# A nanobody against a Streptomyces phosphopantetheine-binding protein

A surface that sets phenylalanines beside aspartates poses a chemical problem. The rings favor a nonpolar cover, while the carboxylates resist losing their water unless a polar partner replaces it. The phosphopantetheine-binding protein from Streptomyces presents such a surface, formed from helices and their adjoining loops.

Target: MQSELDVMEKKIAALWAEALGLDSVAGDEDFFDLGGTSITAIRLLPEIAEEFGVEPSIGVIFDHPTAREMAAALAELGAEAGV

Starting nanobody: QVQLVESGGGLVQAGDSLRLSCAASGRTVDSYFAGWFRQALGKEREFVAVINLGIDRTYYTDSVKGRFTISRDNAKNTVYLQMNSLKPEDTAVYYCARDEGGIAGPYYNENSYDYWGQGTQVTVSS

Co-folded model of the target and the binder:
């Protein structure tokens, strides 16, 4: 059974892929190695809020630069994977 | 305002080591990245290494991986570049850099950074 964190990780990776213009993003790939910037991070914040029901600061991407790390951080803020 | 002061440059022989330091003053700066660029004579300034100051994750240009190590000391507000197995090709002026509140471009682009030191010369002879 796939964990809620695994589902969140995949959703975050998909949001990152779209924002960065990539076909896909793996859960352990670094946002900044993929070409991420503060500008792309700012554009992602409303999409994260809509998808997960939390409003993280831009710092969440700098402190958790992989989708796997960000999923764990968002869950700590009370985010849930949708069904 | 932030002021960055590099130290530790010098003349060494191939195979030697050097450690560069970059001390930052004005501790109110919200930098996410700090690191090093270098400019050899007649060349454009190029990325060497940066560190994510919140989590100590490091990023290196390929030509220095395994030889250079970036680190920091939070208590001294200082970033270091340990340069081992130096080669003549590493000869350059080394500049430290920091962003203010985020990087507008990729971490390896010099235009992503807001504060710069004056540079310190590293010369590696054969």
């Amino acid at each position: 059974m796939q964990s809620e964190l695994d589902v969140m990780e995949k959703k975050i990776a998909a949001l990152w892929a779209e924002a960065l213009g990539l076909d896909s993003v793996a859960g352990d790939e670094d946002f900044f190695d993929l070409g991420g910037t503060s500008i792309t991070a700012i554009r992602l914040l409303p999409e994260i809020a809509e998808e997960f029901g939390v409003e993280p600061s831009i710092g969440v991407i700098f402190d958790h630069p992989t989708a796997r790390e960000m999923a764990a951080a968002l869950a700590e803020l009370g985010a849930e994977a949708g069904v | 305002q932030v002021q960055l002061v590099e130290s530790g440059g010098g003349l060494v022989q191939a195979g030697d080591s050097l450690r560069l330091s970059c001390a930052a003053s004005g501790r109110t700066v919200d930098s996410y990245f700090a690191g090093w660029f270098r400019q050899a004579l007649g060349k454009e300034r190029e990325f060497v290494a940066v560190i994510n100051l919140g989590i100590d994750r490091t990023y290196y240009t390929d030509s220095v991986k395994g030889r250079f190590t970036i680190s920091r000391d939070n208590a001294k507000n200082t970033v270091y570049l340990q340069m081992n197995s130096l080669k003549p090709e590493d000869t350059a002026v080394y500049y430290c850099a920091r962003d203010e509140g985020g990087i507008a471009g990729p971490y390896y682009n010099e235009n992503s950074y807001d504060y710069w030191g004056q540079g310190t010369q590293v010369t590696v002879s054969s």

Numbering runs sequentially along each chain, not by an antibody scheme. All structures and outcomes here are computed predictions, not laboratory measurements.

At the start, binder Y32 and F33 in CDR1 rest against target F62. CDR2 spans target D30, D63 and P65, and CDR3 reaches target F32, D33 and S38. Changes always refer to the binder, and each design is compared with the reference, the best so far.

## The CDR2 edge and the aromatic patch

Introducing G54N/G105N is predicted to raise binding. In CDR2, G54 only grazes target D63, whereas N54 hydrogen-bonds to it, an amide being a natural donor for a carboxylate. In CDR3, N105 brushes target T37 as lightly as glycine does. The new bond is a plausible explanation, though the changes are not tested apart. This design becomes the reference.

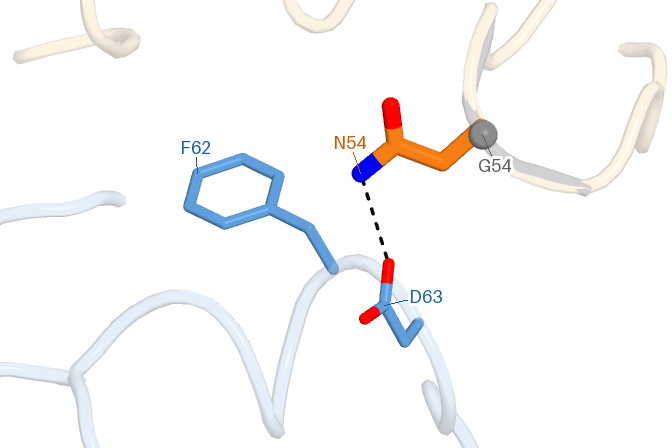
G54N beside target F62 and D63, with the old side chain gray, the new one orange and target residues blue, as in all close-ups. Here and below, any dashes link polar atoms that lie close in one sampled model; some don't hold up in repeat predictions, and the text doesn't count them.

Modeled next is Y32W/N54L/A104S/Y107N, which appears to impair binding severely, leaving no reliable pose. Leucine cannot keep the bond from binder N54 to target D63. Asparagine is a small substitute for binder Y107, which lies against target F32 and hydrogen-bonds to target D33. Either loss could matter, and the other changes cannot be judged separately.

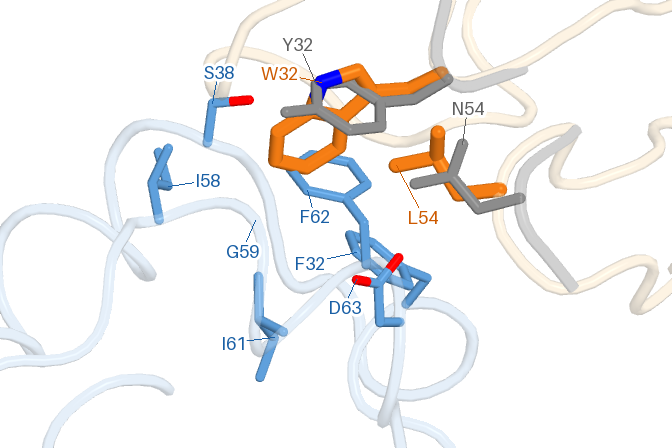
Y32W/N54L overlaid on the earlier pose, near target G59, F62 and D63.

Once F33Y/I55E is made, the binder is expected to grip far more loosely, and its placement becomes uncertain. Binder F33 touches target F32 and F62, a nonpolar setting where an added hydroxyl may lack a partner. Binder I55 lies against target D63 and P65, so glutamate there could bring like charges together.

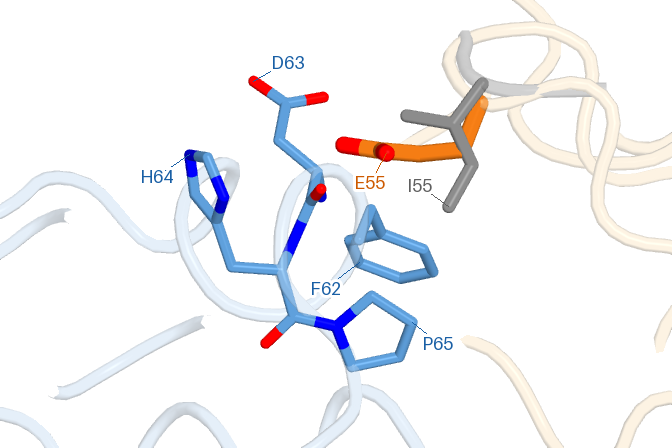
I55E overlaid on the earlier pose, near target D63 and P65.

N54V/I55R/G102H/I103V, compared with the reference, is predicted to reduce affinity. V54 loses the bond to target D63, R55 keeps only target P65, and H102 finds no lasting contact. In CDR3, V103 gives up the contact with target F32 and the backbone hydrogen bonds to target S38. The pose shifts: binder Y32 and F33 leave target F62 and, with binder N52, engage target D33. These new contacts apparently fail to replace the aromatic ones.

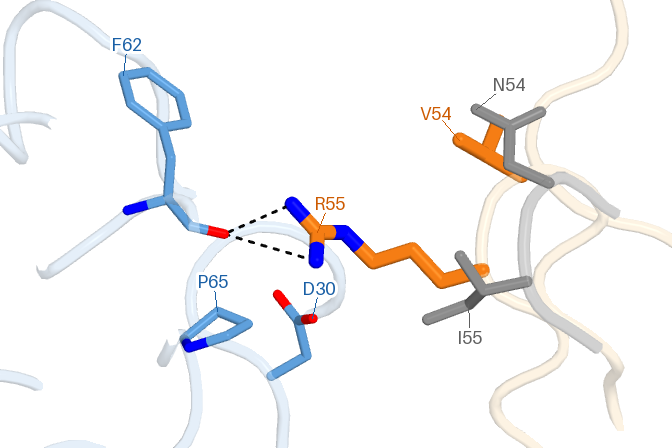
I55R/N54V near target D30, F62 and P65, with the old binder overlaid on the new pose.

## The aspartates and the neighboring rings

Introducing Y59P/N105D is predicted to lower binding sharply, with no dependable pose. Binder Y59 in CDR2 lies against target D30 and D33 and hydrogen-bonds to D30. Proline offers neither the ring nor the hydroxyl and may distort the strand. Binder D105 also adds negative charge near an acidic surface.

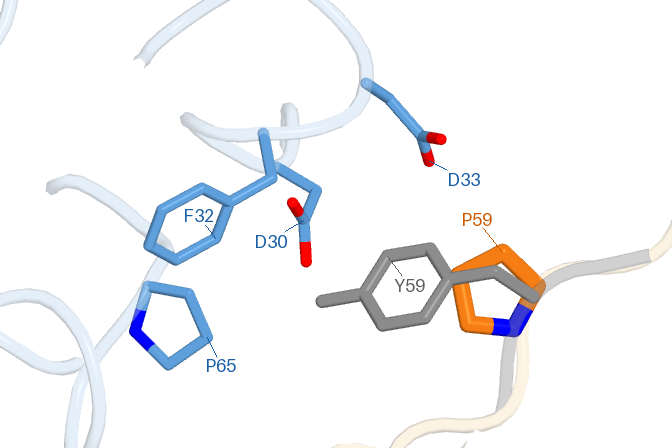
Y59P overlaid on the earlier pose, near target D30 and D33.

With Y32W/Y59G/I103T/A104I modeled, binding appears greatly impaired and the complex is unresolved. Glycine strips away the binder side chain that covers target D30 and D33, and T103 offers target F32 a smaller, more polar neighbor. I104 adds bulk where alanine just reaches target T37 and I39. The share of each change, including Y32W, is unknown.

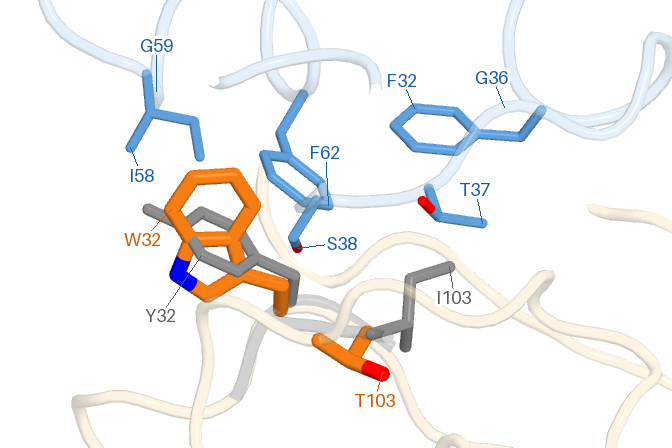
Y32W/I103T overlaid on the earlier pose, near target F32, S38 and F62.

Once Y32P/R57L/Y59F/N105L is made, the predicted grip is much looser and no pose is trustworthy. Leucine cannot form the salt bridges from binder R57 to target D30 and E69, and F59 lacks the hydroxyl that also serves target D30. That carboxylate thus loses both polar partners, while proline removes a binder ring from target F62.

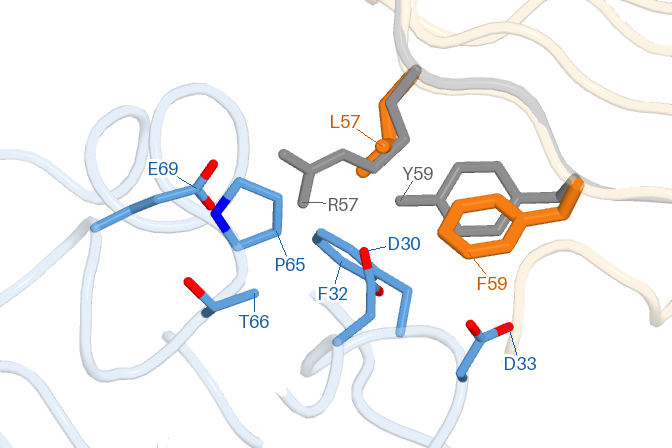
Y59F/R57L overlaid on the earlier pose, near target D30, D33 and E69.

F33W/N52A is predicted to reduce affinity greatly, leaving the binder without a clear placement. Tryptophan may be too large for the space binder F33 occupies against target F32 and F62. Alanine removes the amide of binder N52, in CDR2, which hydrogen-bonds to the backbone of target F62.

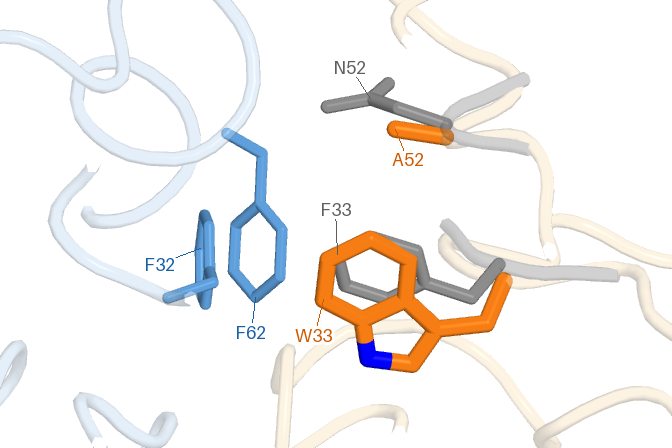
F33W/N52A overlaid on the earlier pose, near target F32 and F62.

Introducing F33D/N54Y/A104G/Y107G is expected to lower binding steeply, and no convincing complex forms. Binder positions 33 and 107 both lose the rings that meet target F32, and the former now brings a charge to the nonpolar patch. Tyrosine also replaces the compact amide bonded to target D63.

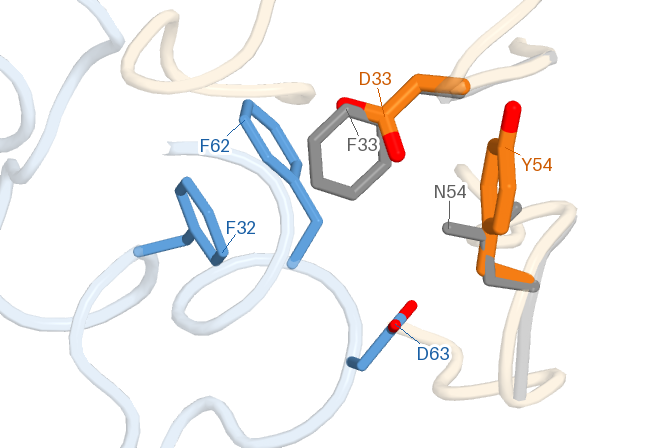
N54Y/F33D overlaid on the earlier pose, near target F32, F62 and D63.

## CDR3 and the rim of the site

The next modeled pair, G102S/N109D, appears to enhance binding. G102 skims target S38 and F62, S102 skims only S38, and binder position 109 has no persistent contact before or after. Nearby, binder I103 gains contact with target T37. Serine may steady the CDR3 loop, but the changed residues' own contacts do not explain the gain. Both changes enter the reference.

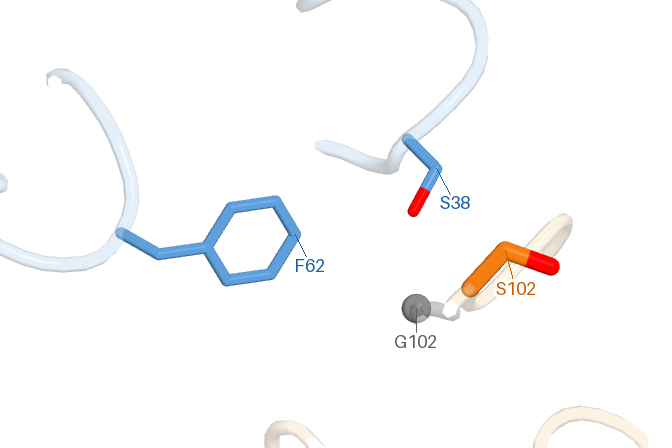
G102S beside target S38 and F62.

Once Y32V/N52T/I103T/Y107L is made, the binder is predicted to hold far more weakly, in no well-defined pose. Valine and threonine shorten the binder side chains that reach target F62. T103 has less nonpolar surface for target F32 and T37, and L107 cannot hydrogen-bond to target D33. Several contacts are probably weakened together.

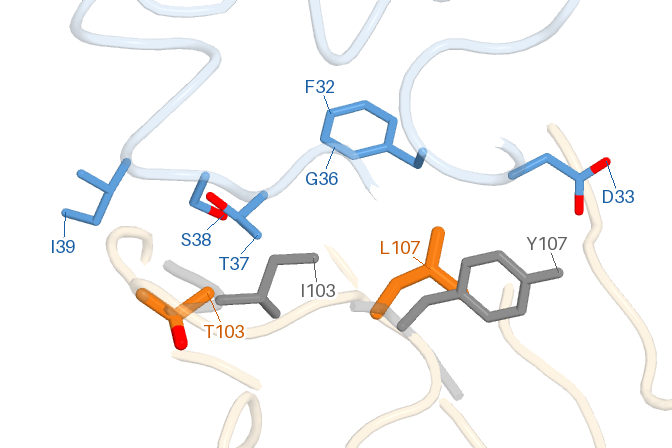
I103T/Y107L near target F32, D33, T37 and S38.

Y32W/D56E/R57K/N111D, compared with the reference, is predicted to enhance affinity. Where binder Y32 meets target F62, the broader W32 also covers target G59, whose lack of a side chain leaves room for a flat ring. K57 keeps the salt bridge to target D30 but gives up target E69 and P65. Binder positions 56 and 111 still make no steady contact. No single change can be credited, but tryptophan is evidently compatible with the site. All are carried into the reference.

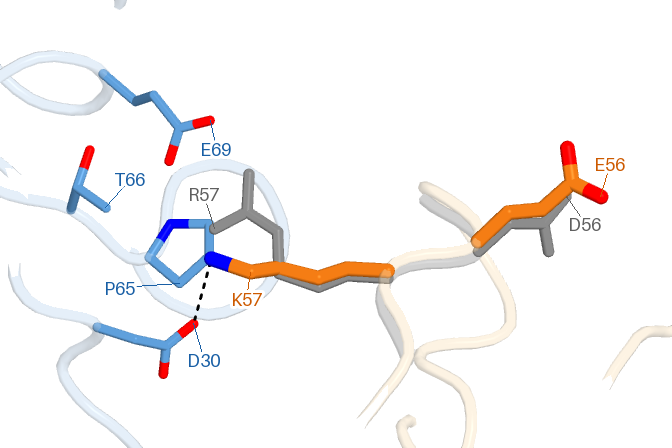
R57K/D56E near target D30, P65 and E69.

## The aromatic center and its CDR2 flank

Introducing F33Y/S102G is predicted to lower binding drastically, with the pose left in doubt. Binder position 33 again presents a hydroxyl near target F32 and F62, and position 102 loses the serine that grazes target S38. Earlier references dock with G102, which casts suspicion on the tyrosine without isolating it.

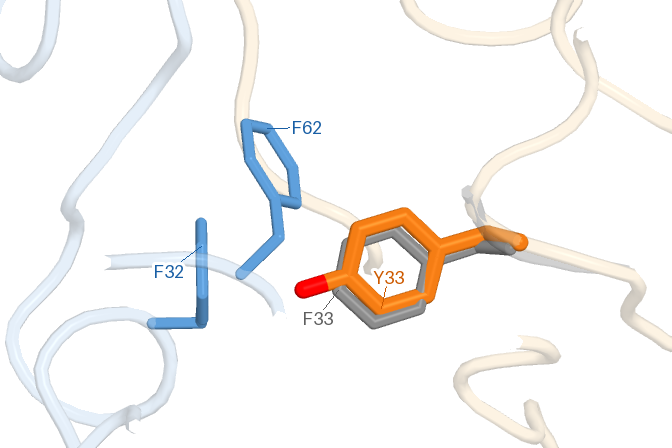
F33Y overlaid on the earlier pose, near target F32 and F62.

Modeling F33M/N52Y/S102T/Y107K suggests badly impaired binding and yields no credible pose. Methionine is nonpolar but lacks a flat face for target F32 and F62, and Y52 puts a bulky ring where an amide bonds to the target backbone. K107 could in principle pair with target D33, yet it removes another ring from target F32.

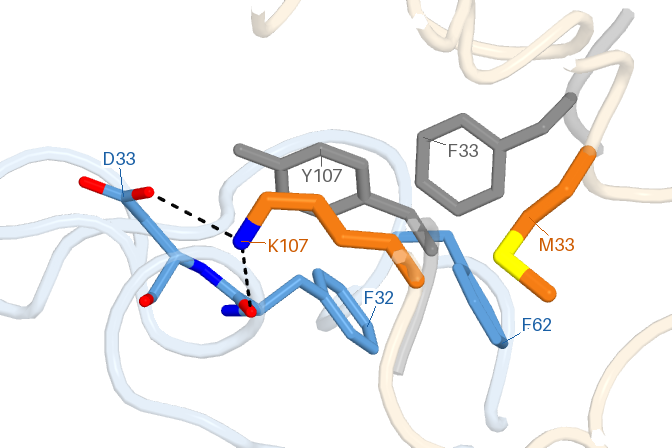
Y107K/F33M near target F32, D33 and F62.

Once W32Y/N54I/K57R/N105L is made, the expected grip is far looser, although the binder still docks. Y32 loses target G59, and I54 lies against target D63 with no hydrogen bond, possibly shielding the carboxylate from water without compensation. L105 only grazes target T37, as before. R57 regains target E69 and P65, so an extra salt bridge does not ensure a better design.

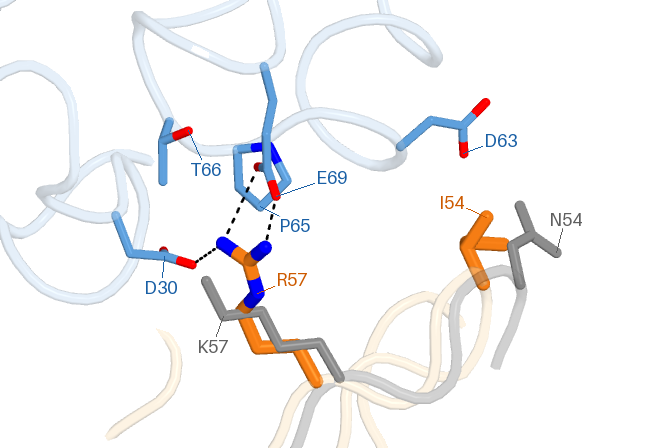
K57R/N54I near target D30, D63, P65 and E69.

F33L/I55T/Y59W/N105W is predicted to reduce affinity heavily, and the binder finds no secure position. L33 removes a ring from the aromatic patch, and T55 offers less nonpolar surface to target P65. W59 lacks the hydroxyl that bonds to target D30, while W105 may crowd the loop around target T37.

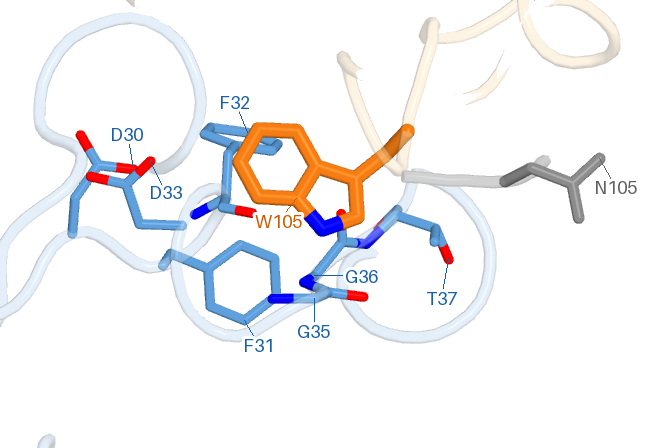
N105W overlaid on the earlier pose, near target G35, G36 and T37.

Introducing I55F/Y59H is predicted to lower binding by a wide margin, without a reliable pose. Phenylalanine may fit poorly where branched binder I55 meets target D63 and P65. Histidine can donate a hydrogen bond, but it is shorter than tyrosine and may not reach target D30.

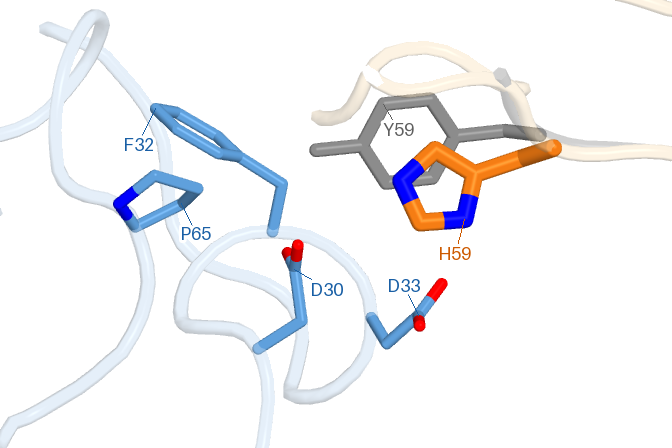
Y59H overlaid on the earlier pose, near target D30 and D33.

## What the site asks of a binder

The best design carries Y32W/G54N/D56E/R57K/G102S/G105N/N109D/N111D. Its modeled interface is confident, and it is predicted to bind far better than the start.

Final nanobody: QVQLVESGGGLVQAGDSLRLSCAASGRTVDSWFAGWFRQALGKEREFVAVINLNIEKTYYTDSVKGRFTISRDNAKNTVYLQMNSLKPEDTAVYYCARDEGSIANPYYDEDSYDYWGQGTQVTVSS

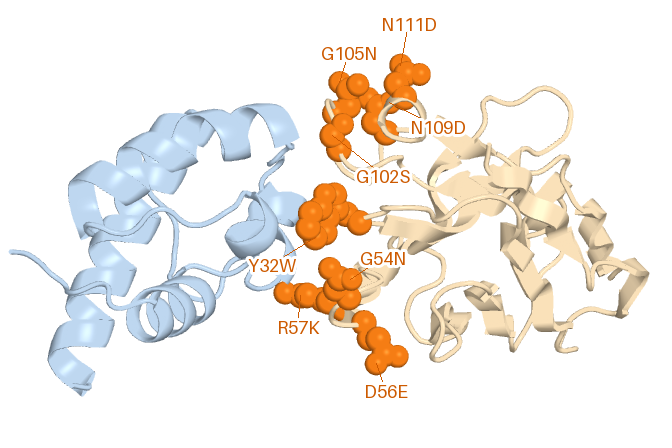
The whole final complex, with the target pale blue, the binder pale orange and side chains that differ from the start as orange spheres.

Because the changes come in groups, preferences at single positions remain inferences. The predictions favor a nonpolar cover over target F32 and F62, made of a broad ring at binder position 32, phenylalanine at 33 and isoleucine at 103. That isoleucine also bonds through its backbone to target S38, while binder P106 rests against target G35 and T37.

Around this center, the predictions favor polar partners of matching reach. Binder N52 meets the backbone of target F62, and binder N54 meets target D63. Binder K57 and Y59 share target D30, and binder Y107 bonds to target D33 while touching target F32. Binder I55 supplies a branched nonpolar contact for target P65.

Every design that replaces binder F33, N52, N54, I55, Y59, I103 or Y107 fares worse in the predictions. They therefore argue against reshaping the aromatic center, taking hydrogen-bond donors away from the aspartates, or pointing acids directly at them. Added acidic residues appear tolerable at binder positions 109 and 111, which make no steady contact with the target.